Fitting a nanobody to a Bradyrhizobium DNA-binding protein

This site poses a problem of mixed chemistry. Its helices present oily and aromatic side chains beside acidic ones, while its loops are rich in glycine, proline and arginine. A binder must cover nonpolar surface without stranding the charges and backbone groups that give up their water on contact.

The target, a DNA-binding protein from Bradyrhizobium or possibly one domain of it, has this sequence: MATEQAPANYLPRKKAGAYIGERVRGRPYSEITLIGWERDGRGPPVTRIGRDVVYFIPSIEKWMRDQEQSVPGRRQSASAA

The starting nanobody is: QVQLVESGGGLVQAGDSLRVSCAGSGFTVGLNPMGWFRQAPGKEREFVASINIFGRIKYADSVRGRFTISRDNAESMMYLQMNSLKPEDTAVYYCAALVPRGRTTNIANYEDYWGQGTQVTVSS

This is the structural model for those sequences.
């Protein structure tokens, strides 16, 4: 009877928002925020199971590391617009 | 179409404050890394401040404690509040954004976009 509702390394969107937000800013991100990220082509990679969206925790963590290191203009000598 | 337009530059005296603004369009300001850079005559463009998707802020040592970056996502604006200005702060100030090319989570596929710049001149 103790069957997991979600795989051990996956989070539904609400819990993914909490996972990310608590680690980067000390409070959850809303589902609306994560939906907006997805629609704008941002955010961690999603896995779709029918209409449900889940997030693979190692992919969340990689995405967070990439965002922490992302700064515009990191390449010196980039031409002015 | 990604566009960045700076405003608010001008001539001020040493010790004064000035706020420059960056209006972003064609992307969501709160969802992309953004920053300020400056270029003085005869010098390389240098980093001033940045803010990422999580709100993490970084400053160059030369401006830490005097400049404050902020962002208003609802108005699609980023700001740089510059206090205790010095003649050494004289430069063209550029806003920049790192925006994905298409739908990607791979930072290597993001591109830099730059505004036209706004002149800040600090006289002694």
């Amino acid at each position: 009877m103790a069957t997991e509702q979600a795989p051990a390394n996956y989070l539904p969107r609400k819990k993914a928002g909490a996972y990310i937000g608590e680690r980067v800013r000390g409070r959850p991100y809303s589902e609306i925020t994560l939906i907006g990220w997805e629609r704008d082509g941002r955010g961690p990679p999603v896995t779709r199971i029918g209409r449900d969206v889940v997030y693979f925790i190692p992919s969340i963590e990689k995405w967070m590391r990439d965002q922490e290191q992302s700064v515009p203009g990191r390449r010196q000598s980039a031409s002015a617009a | 179409q990604v566009q960045l337009v700076e405003s608010g530059g001008g001539l001020v005296q040493a010790g004064d404050s000035l706020r420059v603004s960056c209006a972003g369009s064609g992307f969501t300001v709160g969802l992309n890394p953004m920053g300020w850079f400056r270029q003085a005559p005869g010098k390389e463009r240098e980093f001033v401040a940045s803010i990422n998707i999580f709100g993490r802020i970084k400053y160059a040592d030369s401006v830490r404690g005097r400049f404050t970056i902020s962002r208003d996502n609802a108005e699609s604006m980023m700001y740089l509040q510059m206090n205790s200005l010095k003649p050494e702060d004289t430069a063209v100030y550029y806003c920049a954004a790192l925006v994905p090319r298409g739908r990607t989570t791979n930072i290597a596929n993001y591109e830099d976009y730059w505004g036209q710049g706004t002149q800040v001149t600090v006289s002694s």

All structures and binding changes here come from a computer model that rates predicted interfaces, with nothing measured. Numbering runs sequentially along each chain, without an antibody scheme. Each round swaps residues in the best binder so far, called the reference, and is compared with it.

Round 1. Binder Gly35 in CDR1 only grazes the target's Pro72. What comes of swapping glycine 35 to alanine? Result: The swap is predicted to strengthen binding and enters the reference. Ala35 rests against Pro72, so its methyl group probably fills a small gap beside the nonpolar ring.

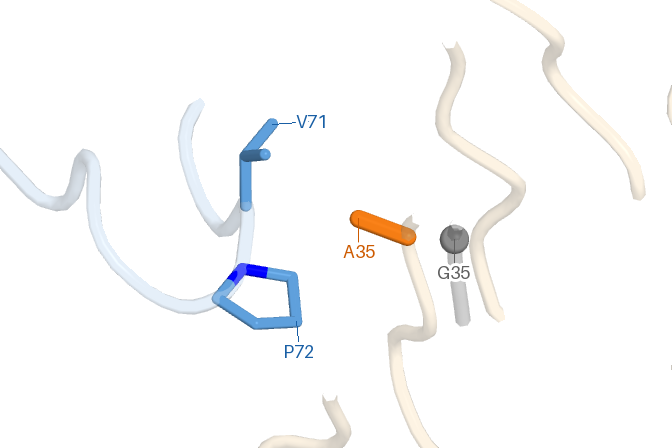
Glycine 35 to alanine near target Val71 and Pro72, with the old side chain gray, the new one orange and target residues blue. These views use one predicted model apiece and draw its polar contacts as dashes; only those that persist from model to model count as bonds in the text.

Round 2. Asp112 in the binder's CDR3 hydrogen-bonds to the backbone of target Gly73. How does aspartate 112 to tyrosine fare? Result: It is predicted to be very damaging and is discarded. The model cannot place this variant reliably, so its contacts are unknown. A large ring may not fit where a short polar group meets the target's backbone.

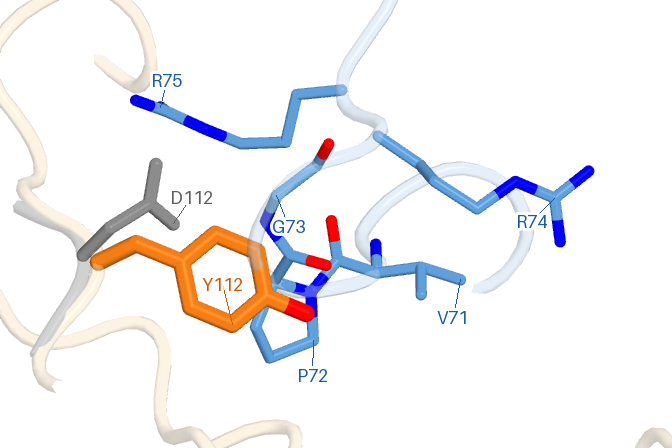
Aspartate 112 to tyrosine, with the variant laid onto the earlier pose beside target Val71 through Arg75.

Round 3. Binder Asn32 in CDR1 makes a hydrogen bond with target Arg42. What does asparagine 32 to aspartate do? Result: This swap is predicted to boost binding and is kept. The hydrogen bond becomes a salt bridge. Since the two side chains are nearly the same shape, the likely gain is a negative charge facing the positive arginine.

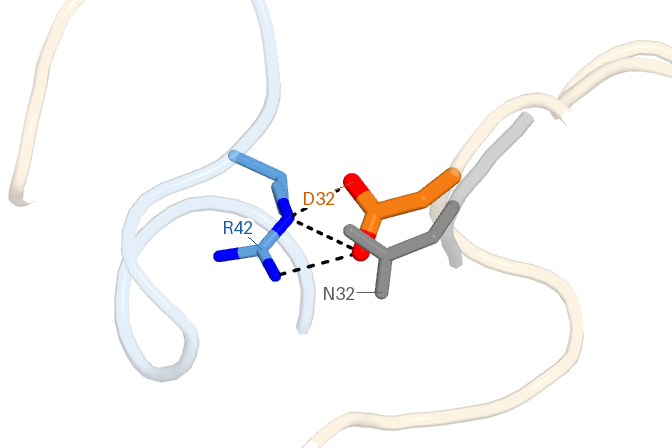
Asparagine 32 to aspartate beside target Arg42.

Round 4. Binder Leu31 lies against target Asp40 and Arg42, and Ile53 in CDR2 against Trp37, Trp63 and Gln67. Binder Asp112 bonds to the Gly73 backbone and now pairs with Arg75. What follows from leucine 31 to glutamate, isoleucine 53 to methionine and aspartate 112 to glutamate together? Result: The variant is inferior by the score, and the reference stands. Glu31 hydrogen-bonds to Trp37 and still touches Arg42, Met53 keeps the same partners, and Glu112 holds Gly73 but loses the salt bridge. That loss, or an acid placed near Asp40, could be the cost, but no swap is isolated.

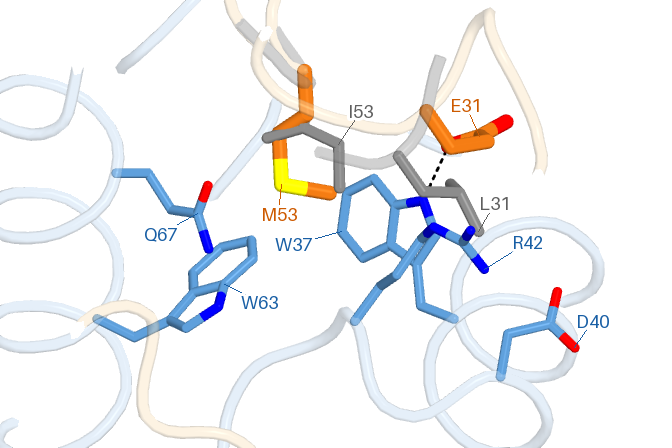
Isoleucine 53 to methionine and leucine 31 to glutamate among target Trp37, Asp40, Arg42, Trp63 and Gln67.

Round 5. Binder Ile53 sits against the target's Trp37, Trp63 and Gln67. In CDR3, Leu98 covers target Ser70 and Pro72, and Arg103 skims Glu38, Arg39 and Gly41. What happens with isoleucine 53 to tyrosine, leucine 98 to phenylalanine and arginine 103 to lysine? Result: The set is predicted to weaken binding sharply and is dropped. No dependable pose emerges. The new rings may crowd surfaces that aliphatic side chains already cover, though blame cannot be assigned.

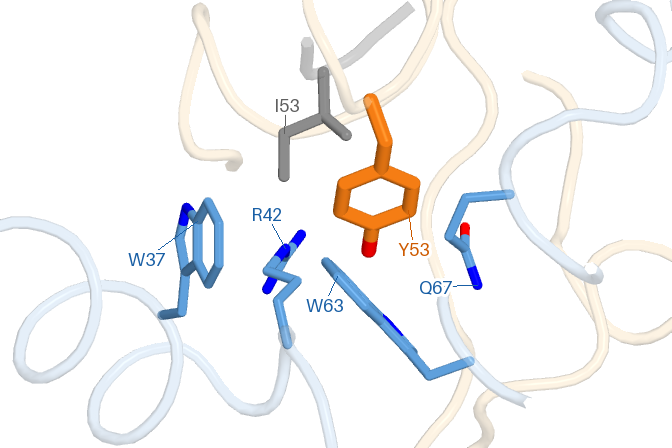
Isoleucine 53 to tyrosine near target Trp37, Arg42, Trp63 and Gln67.

Round 6. Binder Thr28 in CDR1 has no consistent partner in the reference, Thr105 in CDR3 leans on target Pro45, and Asp112 engages the Gly73 backbone and Arg75. What is the effect of threonine 28 to isoleucine, threonine 105 to serine and aspartate 112 to asparagine? Result: The combination is superior by the score and becomes the reference. Ile28 packs against Asp40 and Arg42, while Ser105 keeps Pro45 and adds a hydrogen bond to the Gly43 backbone. Asn112 gives up the salt bridge but bonds to the backbone of both Gly73 and Arg74. Added packing and backbone bonding plausibly outweigh the lost charge pair, with the credit belonging to the group.

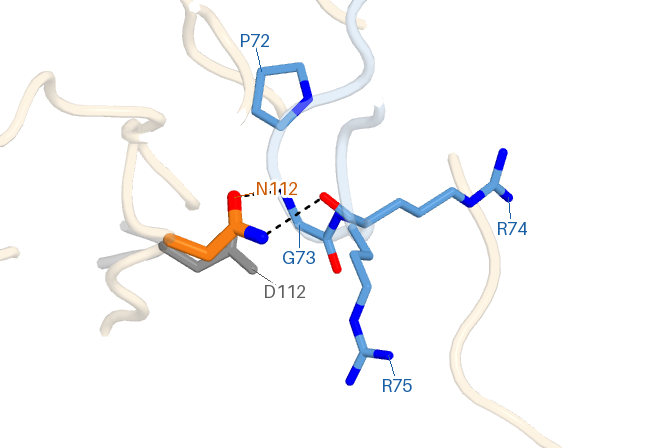
Aspartate 112 to asparagine beside target Pro72, Gly73, Arg74 and Arg75.

Round 7. Pro100 in the binder's CDR3 rests on target Arg42. How does the interface respond to proline 100 to tryptophan? Result: The swap is predicted to diminish binding greatly, so proline stays. Trp100 still touches Arg42, but binder Ile28 loses that residue, Leu31 loses Trp37 and Ile53 loses Trp63. The bulky ring may displace its neighbors, and the loop may miss proline's stiffness.

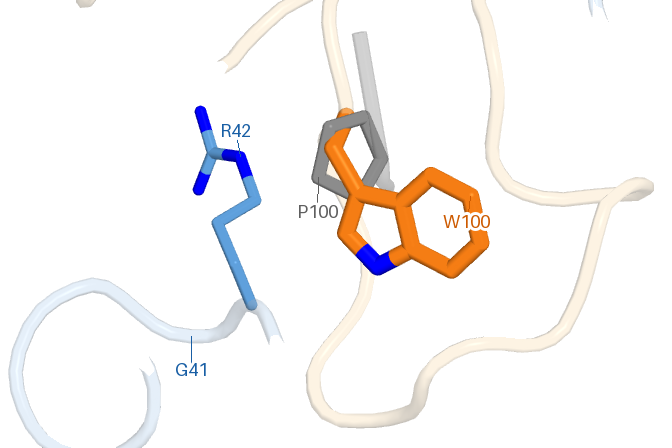
Proline 100 to tryptophan near target Gly41 and Arg42.

Round 8. Binder Phe27 in CDR1 makes only glancing contact with target Arg42. What about phenylalanine 27 to leucine? Result: The swap is predicted to be harmless, with no clear gain, and the reference is unchanged. Leu27 is equally marginal, and binder Ala96 slips off Pro72 at no evident cost. Position 27 seems too peripheral for this difference to matter.

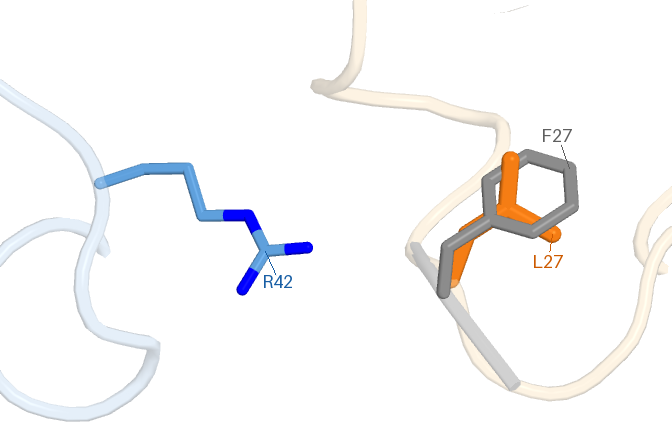
Phenylalanine 27 to leucine near target Arg42.

Round 9. Binder Ile28 lies on target Asp40 and Arg42, Asp32 pairs with Arg42, and Ala35 meets Pro72. Where do isoleucine 28 to threonine, aspartate 32 to asparagine and alanine 35 to glycine lead? Result: This return to the starting residues is far inferior by the score and is not adopted. Thr28 scarcely reaches Asp40, the salt bridge reverts to a hydrogen bond, and Gly35 hardly meets Pro72. The drop agrees with rounds 1 and 3 but does not reveal Ile28's own share.

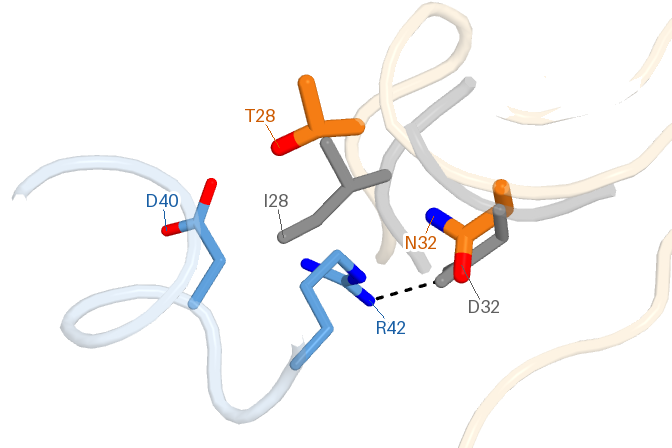
Isoleucine 28 to threonine and aspartate 32 to asparagine beside target Asp40 and Arg42.

Round 10. Phe54 in the binder's CDR2 nestles among target Ile20, Val24, Tyr29, Trp63, Met64, Gln67 and Glu68. What results from phenylalanine 54 to threonine? Result: It is predicted to be highly harmful, and phenylalanine remains. Thr54 packs only against Val24 and Trp63, with its backbone hydrogen-bonding to Tyr29. A small polar residue probably leaves this largely hydrophobic pocket underfilled, which a new salt bridge from binder Lys58 to Glu68 does not offset.

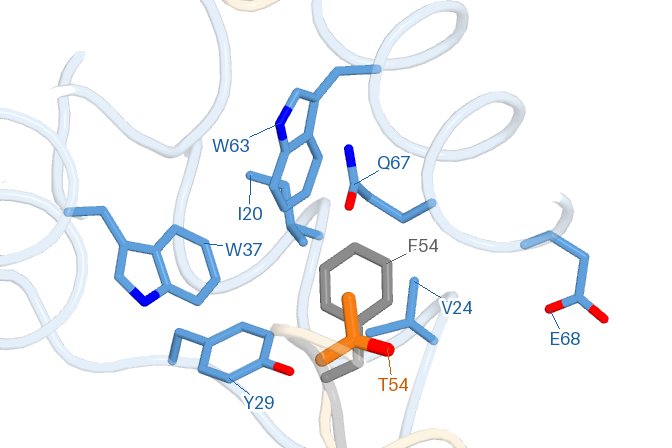
Phenylalanine 54 to threonine among target Ile20, Val24, Tyr29, Trp37, Trp63, Gln67 and Glu68.

Round 11. Binder Ile107 in CDR3 contacts target Asp66, Ser70, Gln76 and Ala78. How does isoleucine 107 to serine compare? Result: The swap is predicted to weaken binding severely and is set aside. Ser107 merely brushes Asp66 and Ser77. Although the surroundings are mostly polar, isoleucine's branched bulk appears to span the space between helix and loop in a way serine cannot.

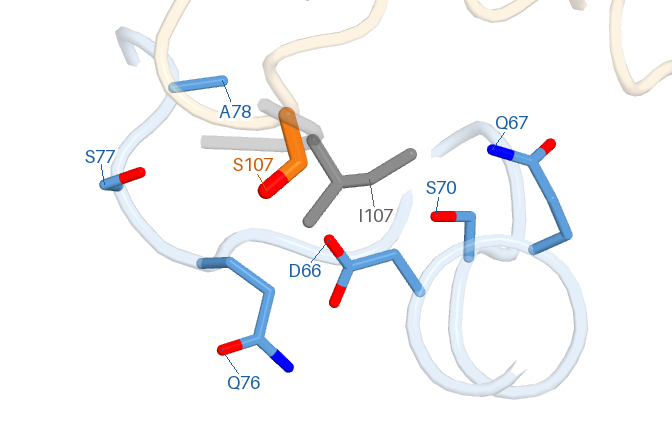
Isoleucine 107 to serine among target Asp66, Gln67, Ser70, Gln76, Ser77 and Ala78.

Round 12. Binder Leu31 now packs against target Trp37 and Arg42, while in CDR3 Ala97 grazes Pro72 and Tyr110 grazes Gln67. What do leucine 31 to isoleucine, alanine 97 to isoleucine and tyrosine 110 to histidine do together? Result: They are predicted to be strongly damaging, and the reference holds. With no trustworthy pose, contacts cannot explain the loss. Residues that hardly touch the target may still support the binder's own loops.

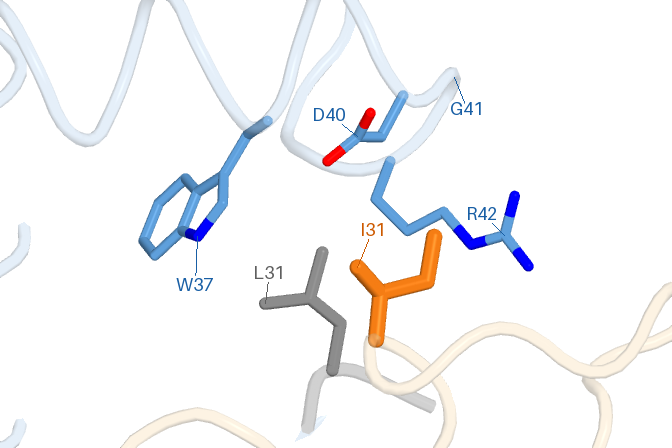
Leucine 31 to isoleucine, with the variant laid onto the earlier pose near target Trp37, Asp40, Gly41 and Arg42.

Round 13. Binder Ser50 in CDR2 just reaches target Pro72, Phe54 occupies its pocket, and Arg103 bonds to the Glu38 backbone and lies on Gly41. What comes of serine 50 to asparagine, phenylalanine 54 to arginine and arginine 103 to tyrosine? Result: The variant is much inferior by the score and is left behind. Asn50 touches Val71, and Tyr103 keeps Gly41 without the hydrogen bond. Arg54 forms a salt bridge with Glu68 but abandons the hydrophobic pocket. Round 10 makes that vacancy the leading suspect, though the other swaps may contribute.

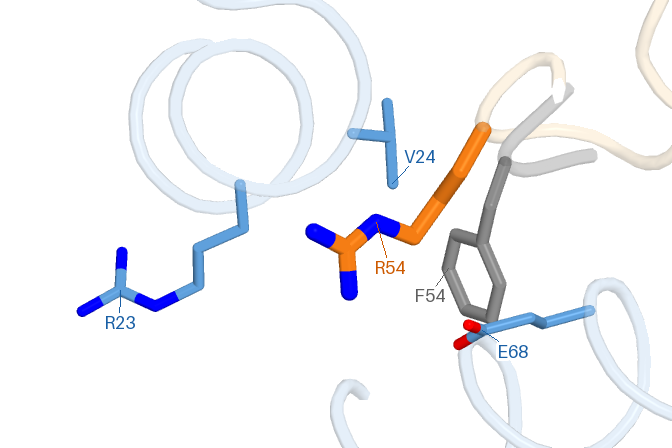
Phenylalanine 54 to arginine, with the old binder laid onto the new pose near target Arg23, Val24 and Glu68.

Round 14. Binder Ile28 covers target Asp40 and Arg42, Ile53 meets Trp37, Trp63 and Gln67, and Lys58 in CDR2 hydrogen-bonds to the Glu68 backbone. How do isoleucine 28 to leucine, isoleucine 53 to leucine and lysine 58 to tyrosine fare? Result: The set is predicted to diminish binding and is not carried forward. Both leucines keep the isoleucines' partners, whereas Tyr58 barely reaches Glu68. The missing hydrogen bond is a plausible cause, but altered branching could matter too.

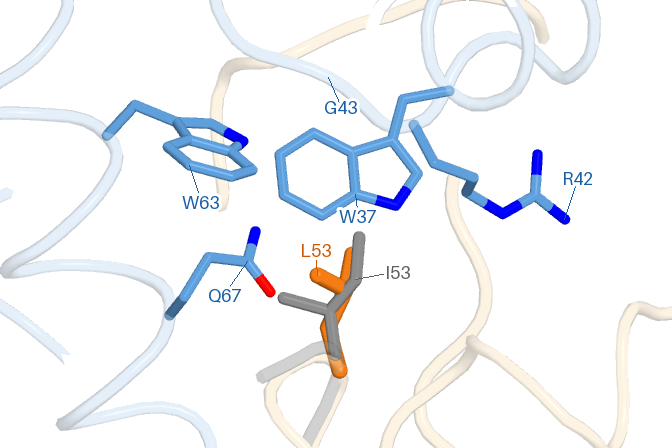
Isoleucine 53 to leucine near target Trp37, Arg42, Gly43, Trp63 and Gln67.

Round 15. Binder Arg56 in CDR2 hydrogen-bonds to the backbone of target Val24 and forms a salt bridge with Glu68. What does arginine 56 to aspartate bring? Result: The swap is predicted to be very harmful, so arginine is retained. Asp56 makes neither bond, and binder Ile28 also parts from Asp40 and Arg42. The shorter side chain probably lacks the reach, and its charge should repel Glu68.

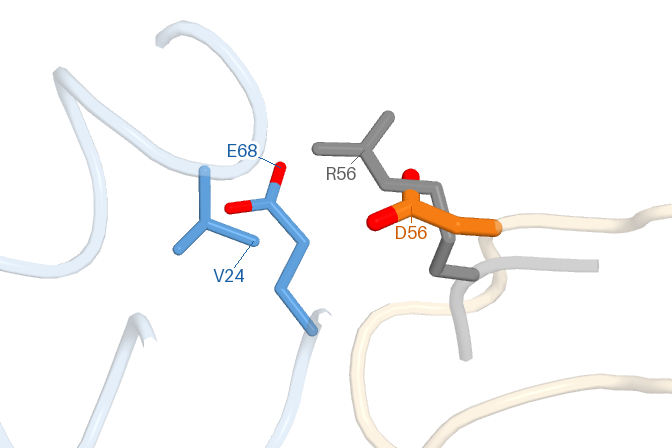
Arginine 56 to aspartate near target Val24 and Glu68.

Round 16. Binder Ile53 lies against target Trp37, Trp63 and Gln67, Pro100 against Arg42, and Ile107 against Asp66, Ser70, Gln76 and Ala78. What follows from isoleucine 53 to tryptophan, proline 100 to tyrosine and isoleucine 107 to asparagine? Result: Together they are predicted to weaken binding greatly, and the reference stays. The model settles on no reliable arrangement. A ring at 100 and a polar residue at 107 echo rounds 7 and 11, but no single cause is established.

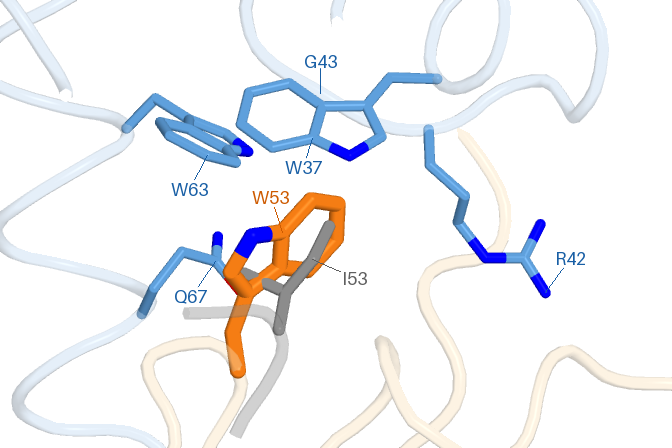
Isoleucine 53 to tryptophan near target Trp37, Arg42, Gly43, Trp63 and Gln67.

The best design is the reference from round 6, carrying Ile28, Asp32, Ala35, Ser105 and Asn112. It is far superior to the start by the score, and its interface is modelled with confidence.

Its sequence is: QVQLVESGGGLVQAGDSLRVSCAGSGFIVGLDPMAWFRQAPGKEREFVASINIFGRIKYADSVRGRFTISRDNAESMMYLQMNSLKPEDTAVYYCAALVPRGRTSNIANYENYWGQGTQVTVSS

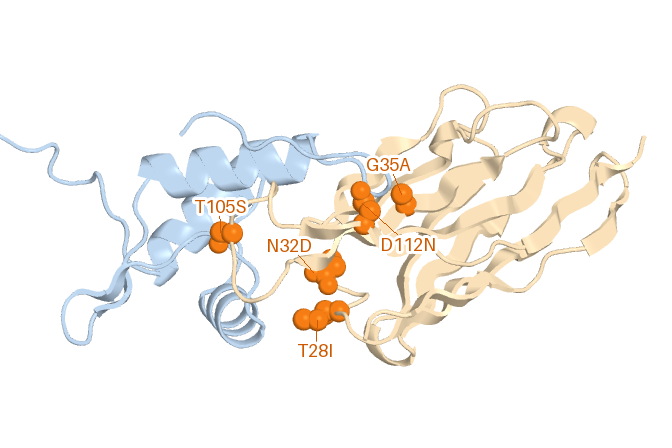
The whole final complex, with the target pale blue, the binder pale orange and side chains that differ from the start as orange spheres.

What does this target want from a binder? The predictions favor a large hydrophobic ring at binder position 54, in the pocket around target Val24, Trp63 and Met64, and a long positive side chain at 56 facing Glu68. Around target Arg42 they favor aspartate at 32 and proline at 100. Alanine at 35 suits target Pro72, in a loop also covered by the binder's untested framework residues Phe37, Phe47 and Trp114, and isoleucine at 107 bridges helix and loop. Evidence from grouped swaps alone supports aliphatic residues at 28, 31 and 53, lysine at 58 and serine at 105, with asparagine at 112 bonding to the target's backbone.

The predictions argue against small polar residues at 54 or 107, an acid at 56, and bulky rings at 100 or 112. Less certainly, they also disfavor arginine at 54 and aromatic residues at 53.